The binder covers a surface of the ribonuclease P protein component from Thermotogae where a helix lies beside several strands, forming a hydrophobic patch bordered by arginines and lysines. The binder itself is a helical miniprotein of 70 residues. Every complex described here is a computed model, and every binding outcome is a prediction drawn from those models, not a measurement.

Target: MTESFTRRERLRLRRDFLLIFKEGKSLQNEYFVVLFRKNGLDYSRLGIVVKRKFGKATRRNKLKRWVREIFRRNKGVIPKGFDIVVIPRKKLSEEFERVDFWTVREKLLNLLKRIEG

Starting binder, the first working design: MLTLKQFIAMMQILQDEMFPGDYENEFTEETIKLIRELYVDGPALELIILVWKEIFEDDYEETLEYVKSQ

Predicted starting complex, target first:
Amino acid sequence: MTESFTRRERLRLRRDFLLIFKEGKSLQNEYFVVLFRKNGLDYSRLGIVVKRKFGKATRRNKLKRWVREIFRRNKGVIPKGFDIVVIPRKKLSEEFERVDFWTVREKLLNLLKRIEG
Amino acid sequence: MLTLKQFIAMMQILQDEMFPGDYENEFTEETIKLIRELYVDGPALELIILVWKEIFEDDYEETLEYVKSQ
Repeated sequence: MTESFTRRERLRLRRDFLLIFKEGKSLQNEYFVVLFRKNGLDYSRLGIVVKRKFGKATRRNKLKRWVREIFRRNKGVIPKGFDIVVIPRKKLSEEFERVDFWTVREKLLNLLKRIEG
Repeated sequence: MLTLKQFIAMMQILQDEMFPGDYENEFTEETIKLIRELYVDGPALELIILVWKEIFEDDYEETLEYVKSQ
């Protein structure tokens, strides 16, 4: 089925992340900073950075699973050919116990849809 | 104003915070080369500072002072 999230779509390499600083751009709202860079592939790759101050490991892993789920289920509206790093912000960490998945999804997709080269 | 050595140290701290558990004790020669390119690239530095402040929040200045003391 078309809603998969494979290993090749994970942005994990130290070098690829540093290239985002050299060539990338950012978008942000109250919940997320999104860094992105054109990658030359026919698909996008996702890295997720959840700082230790966000919360305990279970909380950080839950947010990572939500972000991966959002990416996987909404590939049709997310531009292809980008390396993308998602960084949740302080306000999201402060509100995380009160927000639901759908609110987080909308905030993240509002940024991901705006990625352009 | 950071020296290159201090900048490399700050980049290590940032990477360790961003990717905990992805530990290489030393940057490779290829990675060091890229970090040197970032050090002299104004737009890259602006983006790095944005991320530093987002990751460290209120601790940003304290982390910077630590790096300068090394």

## Mutant 1: positions 15 and 44

Would I regret ordering glutamine 15 to asparagine with alanine 44 to glycine? Not really; predicted binding is about the same, and the working design stays as it is.

In the binder's first helix, the shorter Asn15 still lies against target Arg14 and hydrogen-bonds to it. Position 44, in the third helix, only grazes target Phe21 and Lys22 either way. Some salt bridges shift elsewhere, with little net effect.

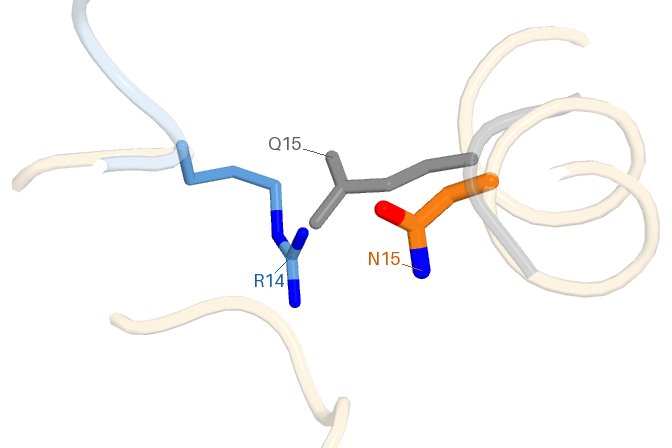
Glutamine 15 to asparagine beside target Arg14, with the old side chain gray, the new one orange and the target's residues blue. Throughout, dashed lines are the polar contacts of just the one model drawn; the discussion ignores those that don't recur across predictions.

## Mutant 2: positions 37 and 54

Should glutamate 37 to arginine with glutamate 54 to alanine bind worse than the working design? Yes, it is predicted to bind far worse, and both changes are dropped.

Glu37, in the binder's second helix, forms a salt bridge with target Lys22, whereas arginine finds no lasting partner. In the third helix, Glu54 rests on target Val33 and pairs with target Lys51 and Arg89; alanine hardly reaches the surface. Removing acids from this positive border probably hurts, though the loss cannot be divided between the changes.

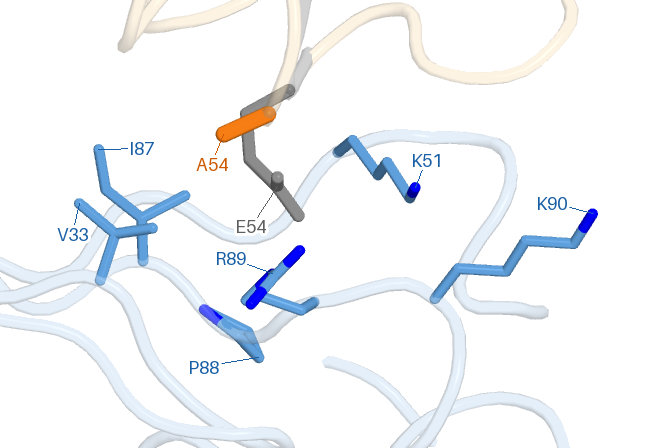
Glutamate 54 to alanine, with target Val33, Lys51 and Arg89 among the surrounding residues.

## Mutant 3: positions 17 and 55

Does glutamate 17 to histidine with isoleucine 55 to alanine bind more tightly than the working design? No, less tightly in the prediction, so neither is kept.

Histidine in the first helix gives up the salt bridge from binder Glu17 to target Arg52. In the third helix, alanine is too short to lean on target Lys51 as isoleucine does. Either loss could account for the result.

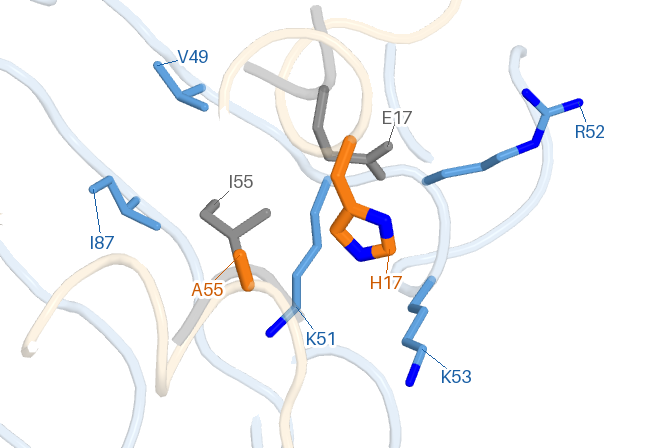
Glutamate 17 to histidine and isoleucine 55 to alanine near target Lys51 and Arg52.

## Mutant 4: position 18

Is methionine 18 to aspartate a change I would regret? Probably; predicted binding gets worse, and methionine stays.

Met18, in the binder's first helix, lies on target Phe17 and Val49. Aspartate instead forms a salt bridge with target Lys64. The new charge pair apparently does not repay the loss of a flexible, nonpolar side chain on the hydrophobic patch.

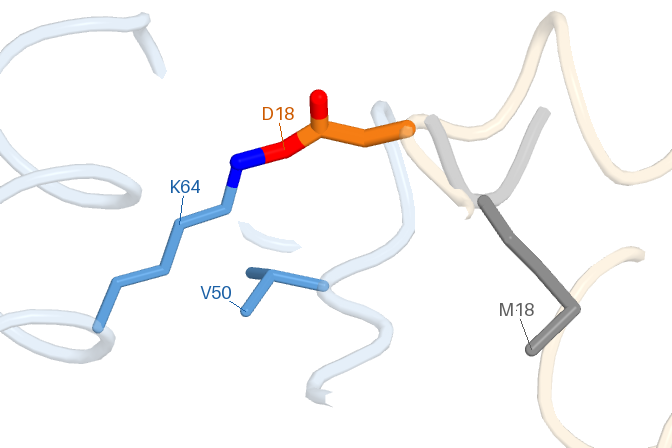
Methionine 18 to aspartate near target Val50 and Lys64, with the old binder laid onto the new pose.

## Mutant 5: position 15

Should we expect glutamine 15 to phenylalanine to weaken binding? No, it is predicted to bind better, and it becomes the working design.

Glutamine reaches only target Arg14. The phenylalanine ring stays against that arginine and extends to target Phe17, Leu18 and Phe21. Covering these nonpolar side chains appears to be worth more than the hydrogen bond that glutamine supplies.

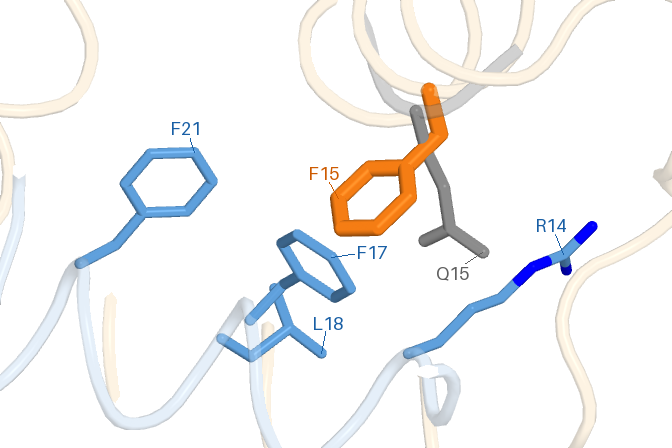
Glutamine 15 to phenylalanine among target Arg14, Phe17, Leu18 and Phe21.

## Mutant 6: position 57

Does glutamate 57 to tyrosine tighten binding? No, modelled binding is weaker, and glutamate is retained.

From the loop after the binder's third helix, Glu57 touches target Lys51, Lys53 and Lys90 and makes a salt bridge with Lys51. Tyrosine lies against target Lys51, Arg89 and Lys90 but carries no charge. In such a basic neighborhood, a ring seems a poor substitute for a carboxylate.

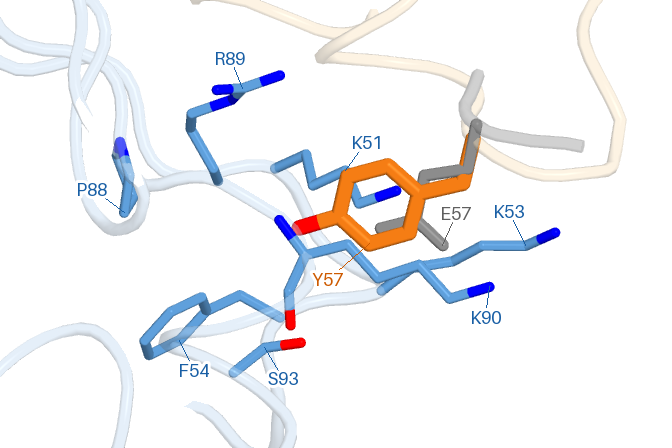
Glutamate 57 to tyrosine near target Lys51, Lys53, Arg89 and Lys90.

## Mutant 7: positions 44 and 50

Would I be sorry to order alanine 44 to glycine with leucine 50 to isoleucine? Not really; computed binding is essentially unchanged, and neither is carried forward.

Both positions lie in the binder's third helix, at the fringe of the interface. Position 44 skims target Phe21 and Lys22, and position 50 skims target Ser26, Gln28 and Val33, before and after. There seems to be little contact here to lose.

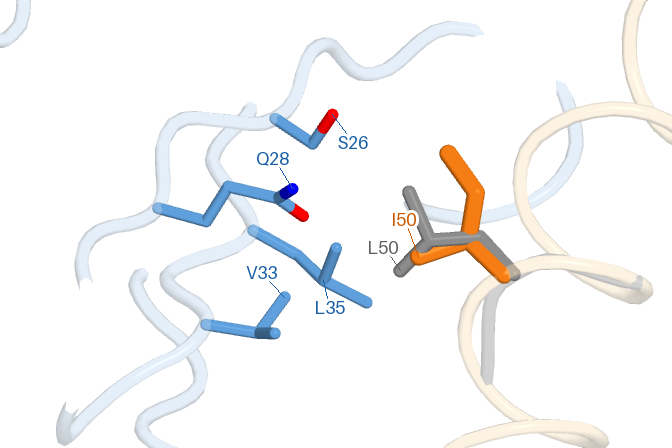
Leucine 50 to isoleucine beside target Ser26, Gln28, Val33 and Leu35.

## Mutant 8: positions 34 and 57

In deciding what to keep, should we expect worse binding from leucine 34 to isoleucine with glutamate 57 to glycine? No, the prediction is about the same as for the working design, which remains in place.

In the binder's second helix, Ile34 keeps contact with target Leu18 but lets go of target Arg15. Glycine in the loop loses the salt bridge to target Lys51 and nearly all contact with the nearby lysines. The contacts do not explain why these losses leave the outcome level.

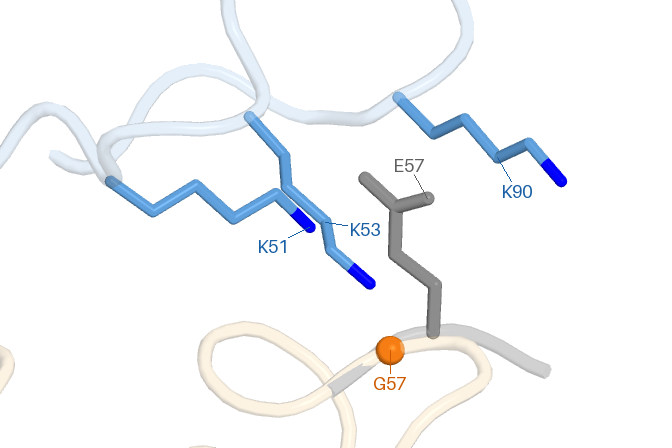
Glutamate 57 to glycine beside target Lys51, Lys53 and Lys90.

## Mutant 9: positions 18 and 51

Does methionine 18 to tryptophan with valine 51 to phenylalanine hold the target more tightly? No, it is predicted to hold less tightly, and both are set aside.

Binder Trp18 leaves target Phe17, Phe21 and Val49 for target Lys51 and Arg52. In the binder's third helix, Phe51 reaches target Phe17 and Val49 but loses target Leu35. Binder Met11, Leu14 and Phe15 all come away from target Phe21, which suggests that the added bulk crowds the patch.

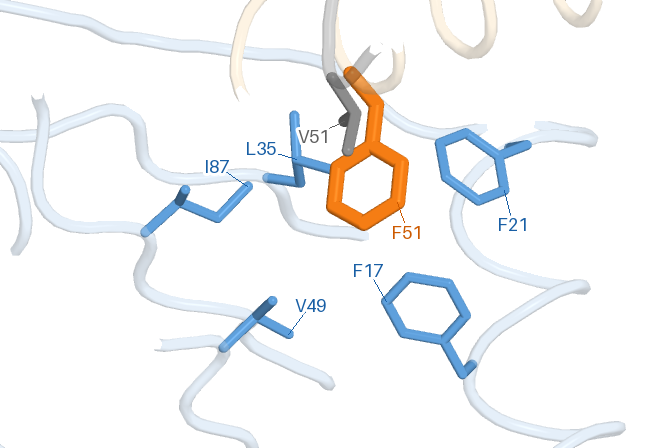
Valine 51 to phenylalanine among target Phe17, Phe21, Leu35, Val49 and Ile87.

## Mutant 10: position 57

Would I regret glutamate 57 to glycine on its own? Probably; binding is predicted to worsen, so glutamate stays.

Glycine makes no lasting contact with the target lysines, and binder Ile55 also slips off target Lys51. The lost salt bridge and packing are a plausible cause. Since the same change is tolerated in mutant 8, binder Ile34 may compensate there, though the contacts do not show how.

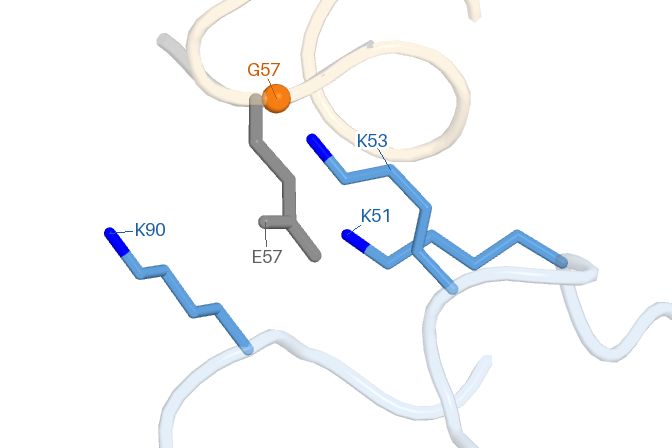
Glutamate 57 to glycine, shown with target Lys51, Lys53 and Lys90.

## Mutant 11: positions 15 and 31

Should phenylalanine 15 to valine with threonine 31 to glutamate bind worse than the working design? No, it is expected to bind better, and both changes enter the working design.

Binder Val15 touches only target Arg14, giving up the ring's hydrophobic contacts. In the second helix, where threonine scarcely meets the target, Glu31 lies along target Arg14 and Leu18 and forms a salt bridge with the arginine. The contacts point toward the glutamate as the source of the gain, but this pair alone cannot establish that.

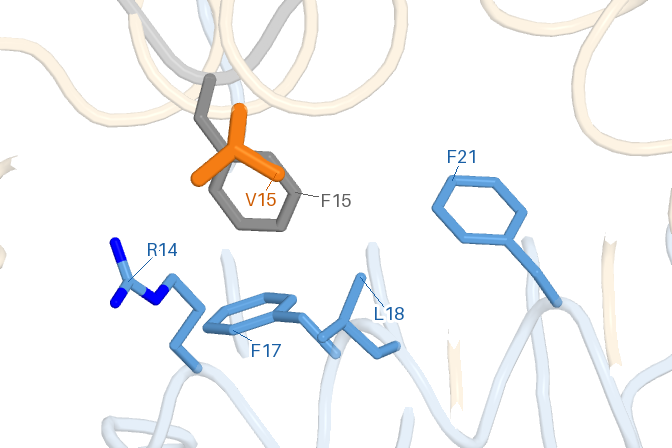
Phenylalanine 15 to valine beside target Arg14, Phe17, Leu18 and Phe21.

## Mutant 12: position 48

Does isoleucine 48 to tyrosine give tighter binding? No, computed binding is looser, and isoleucine is kept.

Ile48, in the binder's third helix, sits against target Phe21. Tyrosine, although larger, only brushes that ring. Its long, flat side chain probably fits this space less well than a compact, branched one.

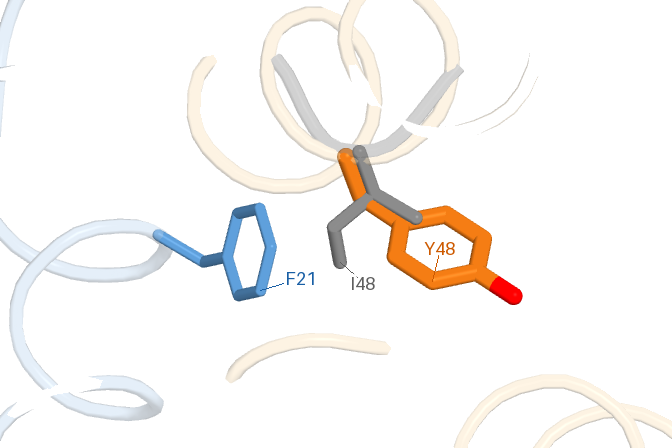
Isoleucine 48 to tyrosine next to target Phe21.

## Mutant 13: positions 27 and 51

Is phenylalanine 27 to glutamine with valine 51 to isoleucine an order I would regret? Probably; predicted binding is far worse, and neither is adopted.

Phe27, in the loop between the binder's first two helices, rests against target Arg14. Glutamine largely loses that contact, and the backbone hydrogen bond between binder Glu26 and the arginine disappears. Binder Ile51 meets target Phe21, Leu35 and Ile87 just as valine does. The visible damage is mostly in the loop, although extra bulk at position 51 may contribute.

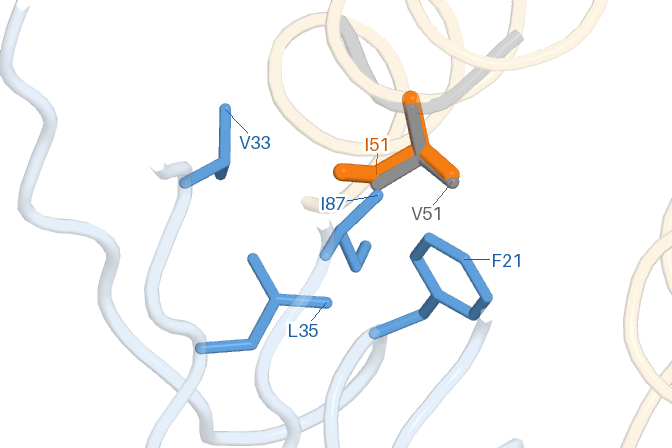
Valine 51 to isoleucine among target Phe21, Val33, Leu35 and Ile87.

## Mutant 14: position 27

Should phenylalanine 27 to glutamate bind worse than the working design? Yes, it is predicted to, and phenylalanine stays.

An acid might seem a natural partner for target Arg14, yet binder Glu27 hardly touches it, and the backbone hydrogen bond from binder Glu26 is again lost. An aromatic face can lie against an arginine's flat, charged end, and that geometry seems to matter more here than opposite charge.

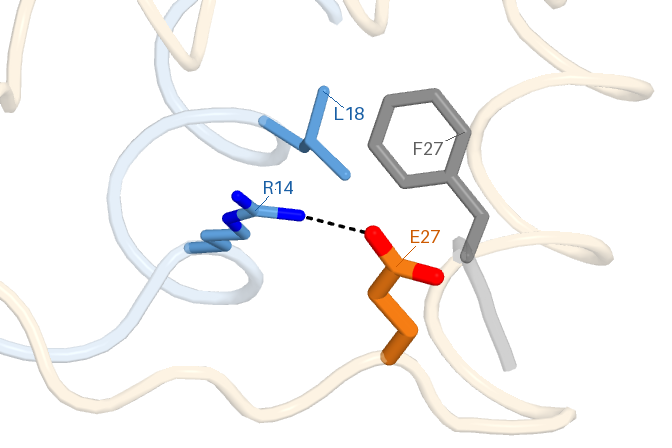
Phenylalanine 27 to glutamate near target Arg14 and Leu18.

## Mutant 15: positions 9 and 15

Does alanine 9 to isoleucine with valine 15 to phenylalanine bind more tightly? Yes, more tightly by prediction, and this becomes the working design.

Position 9, in the first helix, has no lasting target contact with either side chain. Binder Phe15 again spans target Arg14, Phe17, Leu18 and Phe21, now with binder Glu31 also present. Mutant 5 makes the ring the likelier contributor, but an indirect effect of the isoleucine cannot be excluded.

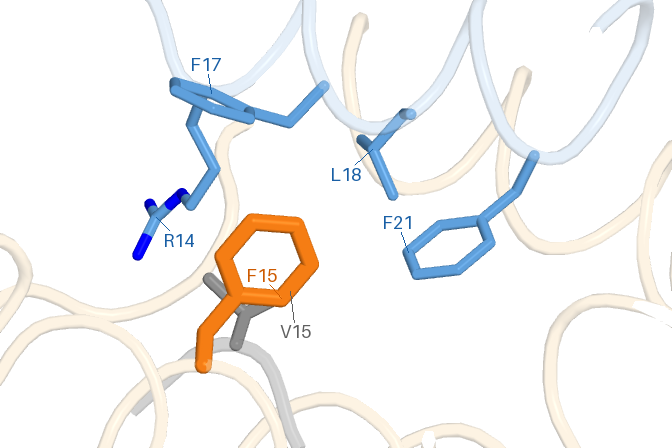
Valine 15 to phenylalanine among target Arg14, Phe17, Leu18 and Phe21.

## Mutant 16: position 20

Would I regret ordering proline 20 to aspartate? Not really; modelled binding is about the same, and proline remains.

Pro20, in the loop after the binder's first helix, leans on target Arg52, while aspartate only grazes it and target Arg60 and Lys64. Binder Asp16 gains a salt bridge to target Arg52, and binder Glu17 a hydrogen bond to its backbone, which may offset the lost packing.

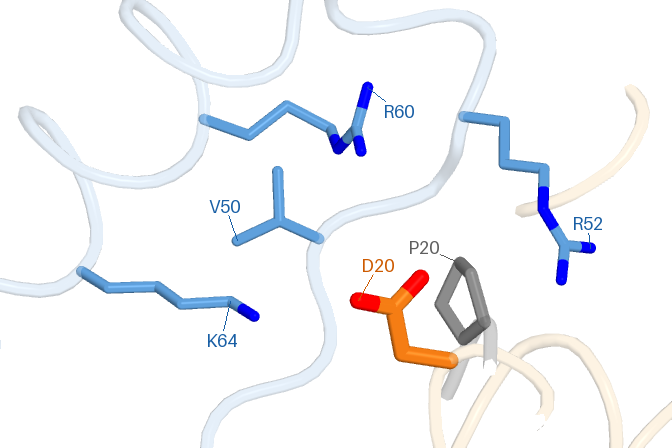
Proline 20 to aspartate near target Arg52, Arg60 and Lys64.

## Mutant 17: positions 27 and 57

Should we expect weaker binding from phenylalanine 27 to valine with glutamate 57 to aspartate? Yes, the prediction is far worse than for the working design, and both are discarded.

Binder Val27 scarcely reaches target Arg14. Binder Asp57 keeps the salt bridge to target Lys51 but, being shorter, no longer lies along the cluster of lysines. Binder Phe15 also loses target Phe17 and Phe21. Disturbing both loops at once may explain the size of the drop.

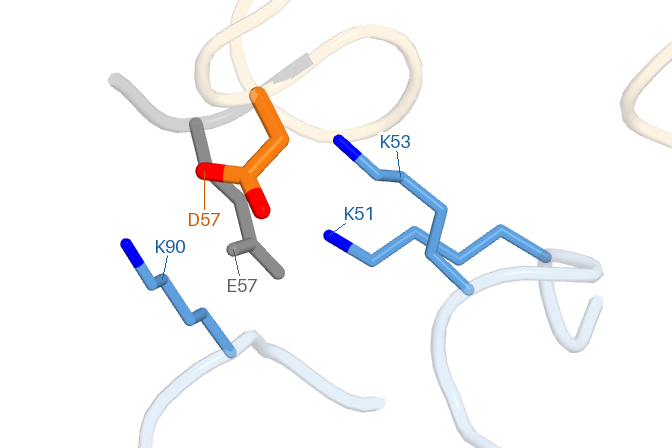
Glutamate 57 to aspartate beside target Lys51, Lys53 and Lys90.

## Mutant 18: position 27

Does phenylalanine 27 to leucine bind more tightly than the working design? No, it is predicted to bind less tightly, and the change is not kept.

Leucine is hydrophobic but makes only glancing contact with target Arg14. Binder Tyr23 also loses its hold on that arginine and its hydrogen bond to the backbone of target Arg12. Taken with the other replacements here, this suggests that the loop depends on the ring's shape as well as its nonpolar character.

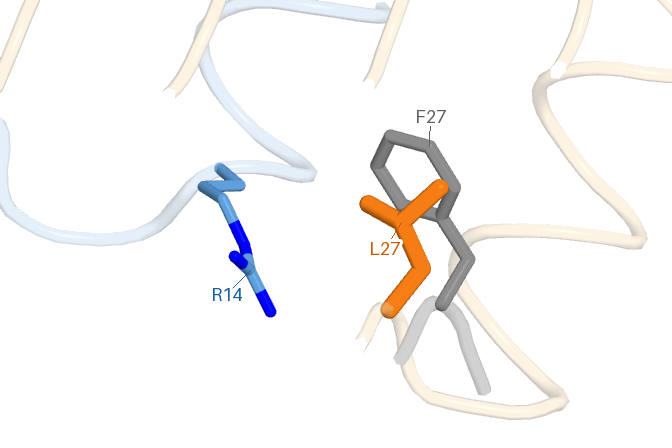
Phenylalanine 27 to leucine next to target Arg14.

## What this target wants from a binder

The best design overall is mutant 15, predicted to bind far better than the start, with a confidently modelled interface. It carries alanine 9 to isoleucine, glutamine 15 to phenylalanine and threonine 31 to glutamate.

Its sequence: MLTLKQFIIMMQILFDEMFPGDYENEFTEEEIKLIRELYVDGPALELIILVWKEIFEDDYEETLEYVKSQ

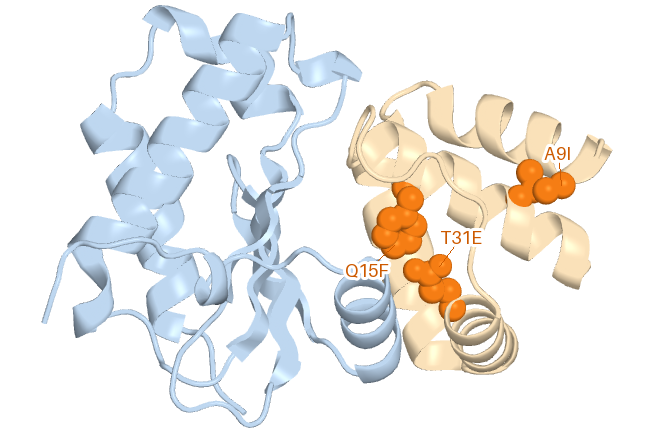
The whole final complex, with the target pale blue, the binder pale orange and the side chains that differ from the start as orange spheres.

At the center, the predictions favor a closely fitted nonpolar cover for target Phe17, Leu18, Phe21 and Val49. It comes from a phenylalanine at binder position 15, a flexible methionine at 18, and compact, branched side chains at 48 and 51. Around target Arg14, they favor a phenylalanine at binder position 27, and the best designs add a glutamate at 31.

Along the basic border they favor glutamates, which offer both charge and reach. Single changes support this at binder position 57, while the evidence at 17, 37 and 54 comes from paired changes. Binder positions 20, 44 and 50 tolerate the replacements tried.

The predictions argue against putting a charge at binder position 18, replacing the ring at 27, stripping acids from the border, or adding large aromatic side chains at 48 or at 18 and 51 together.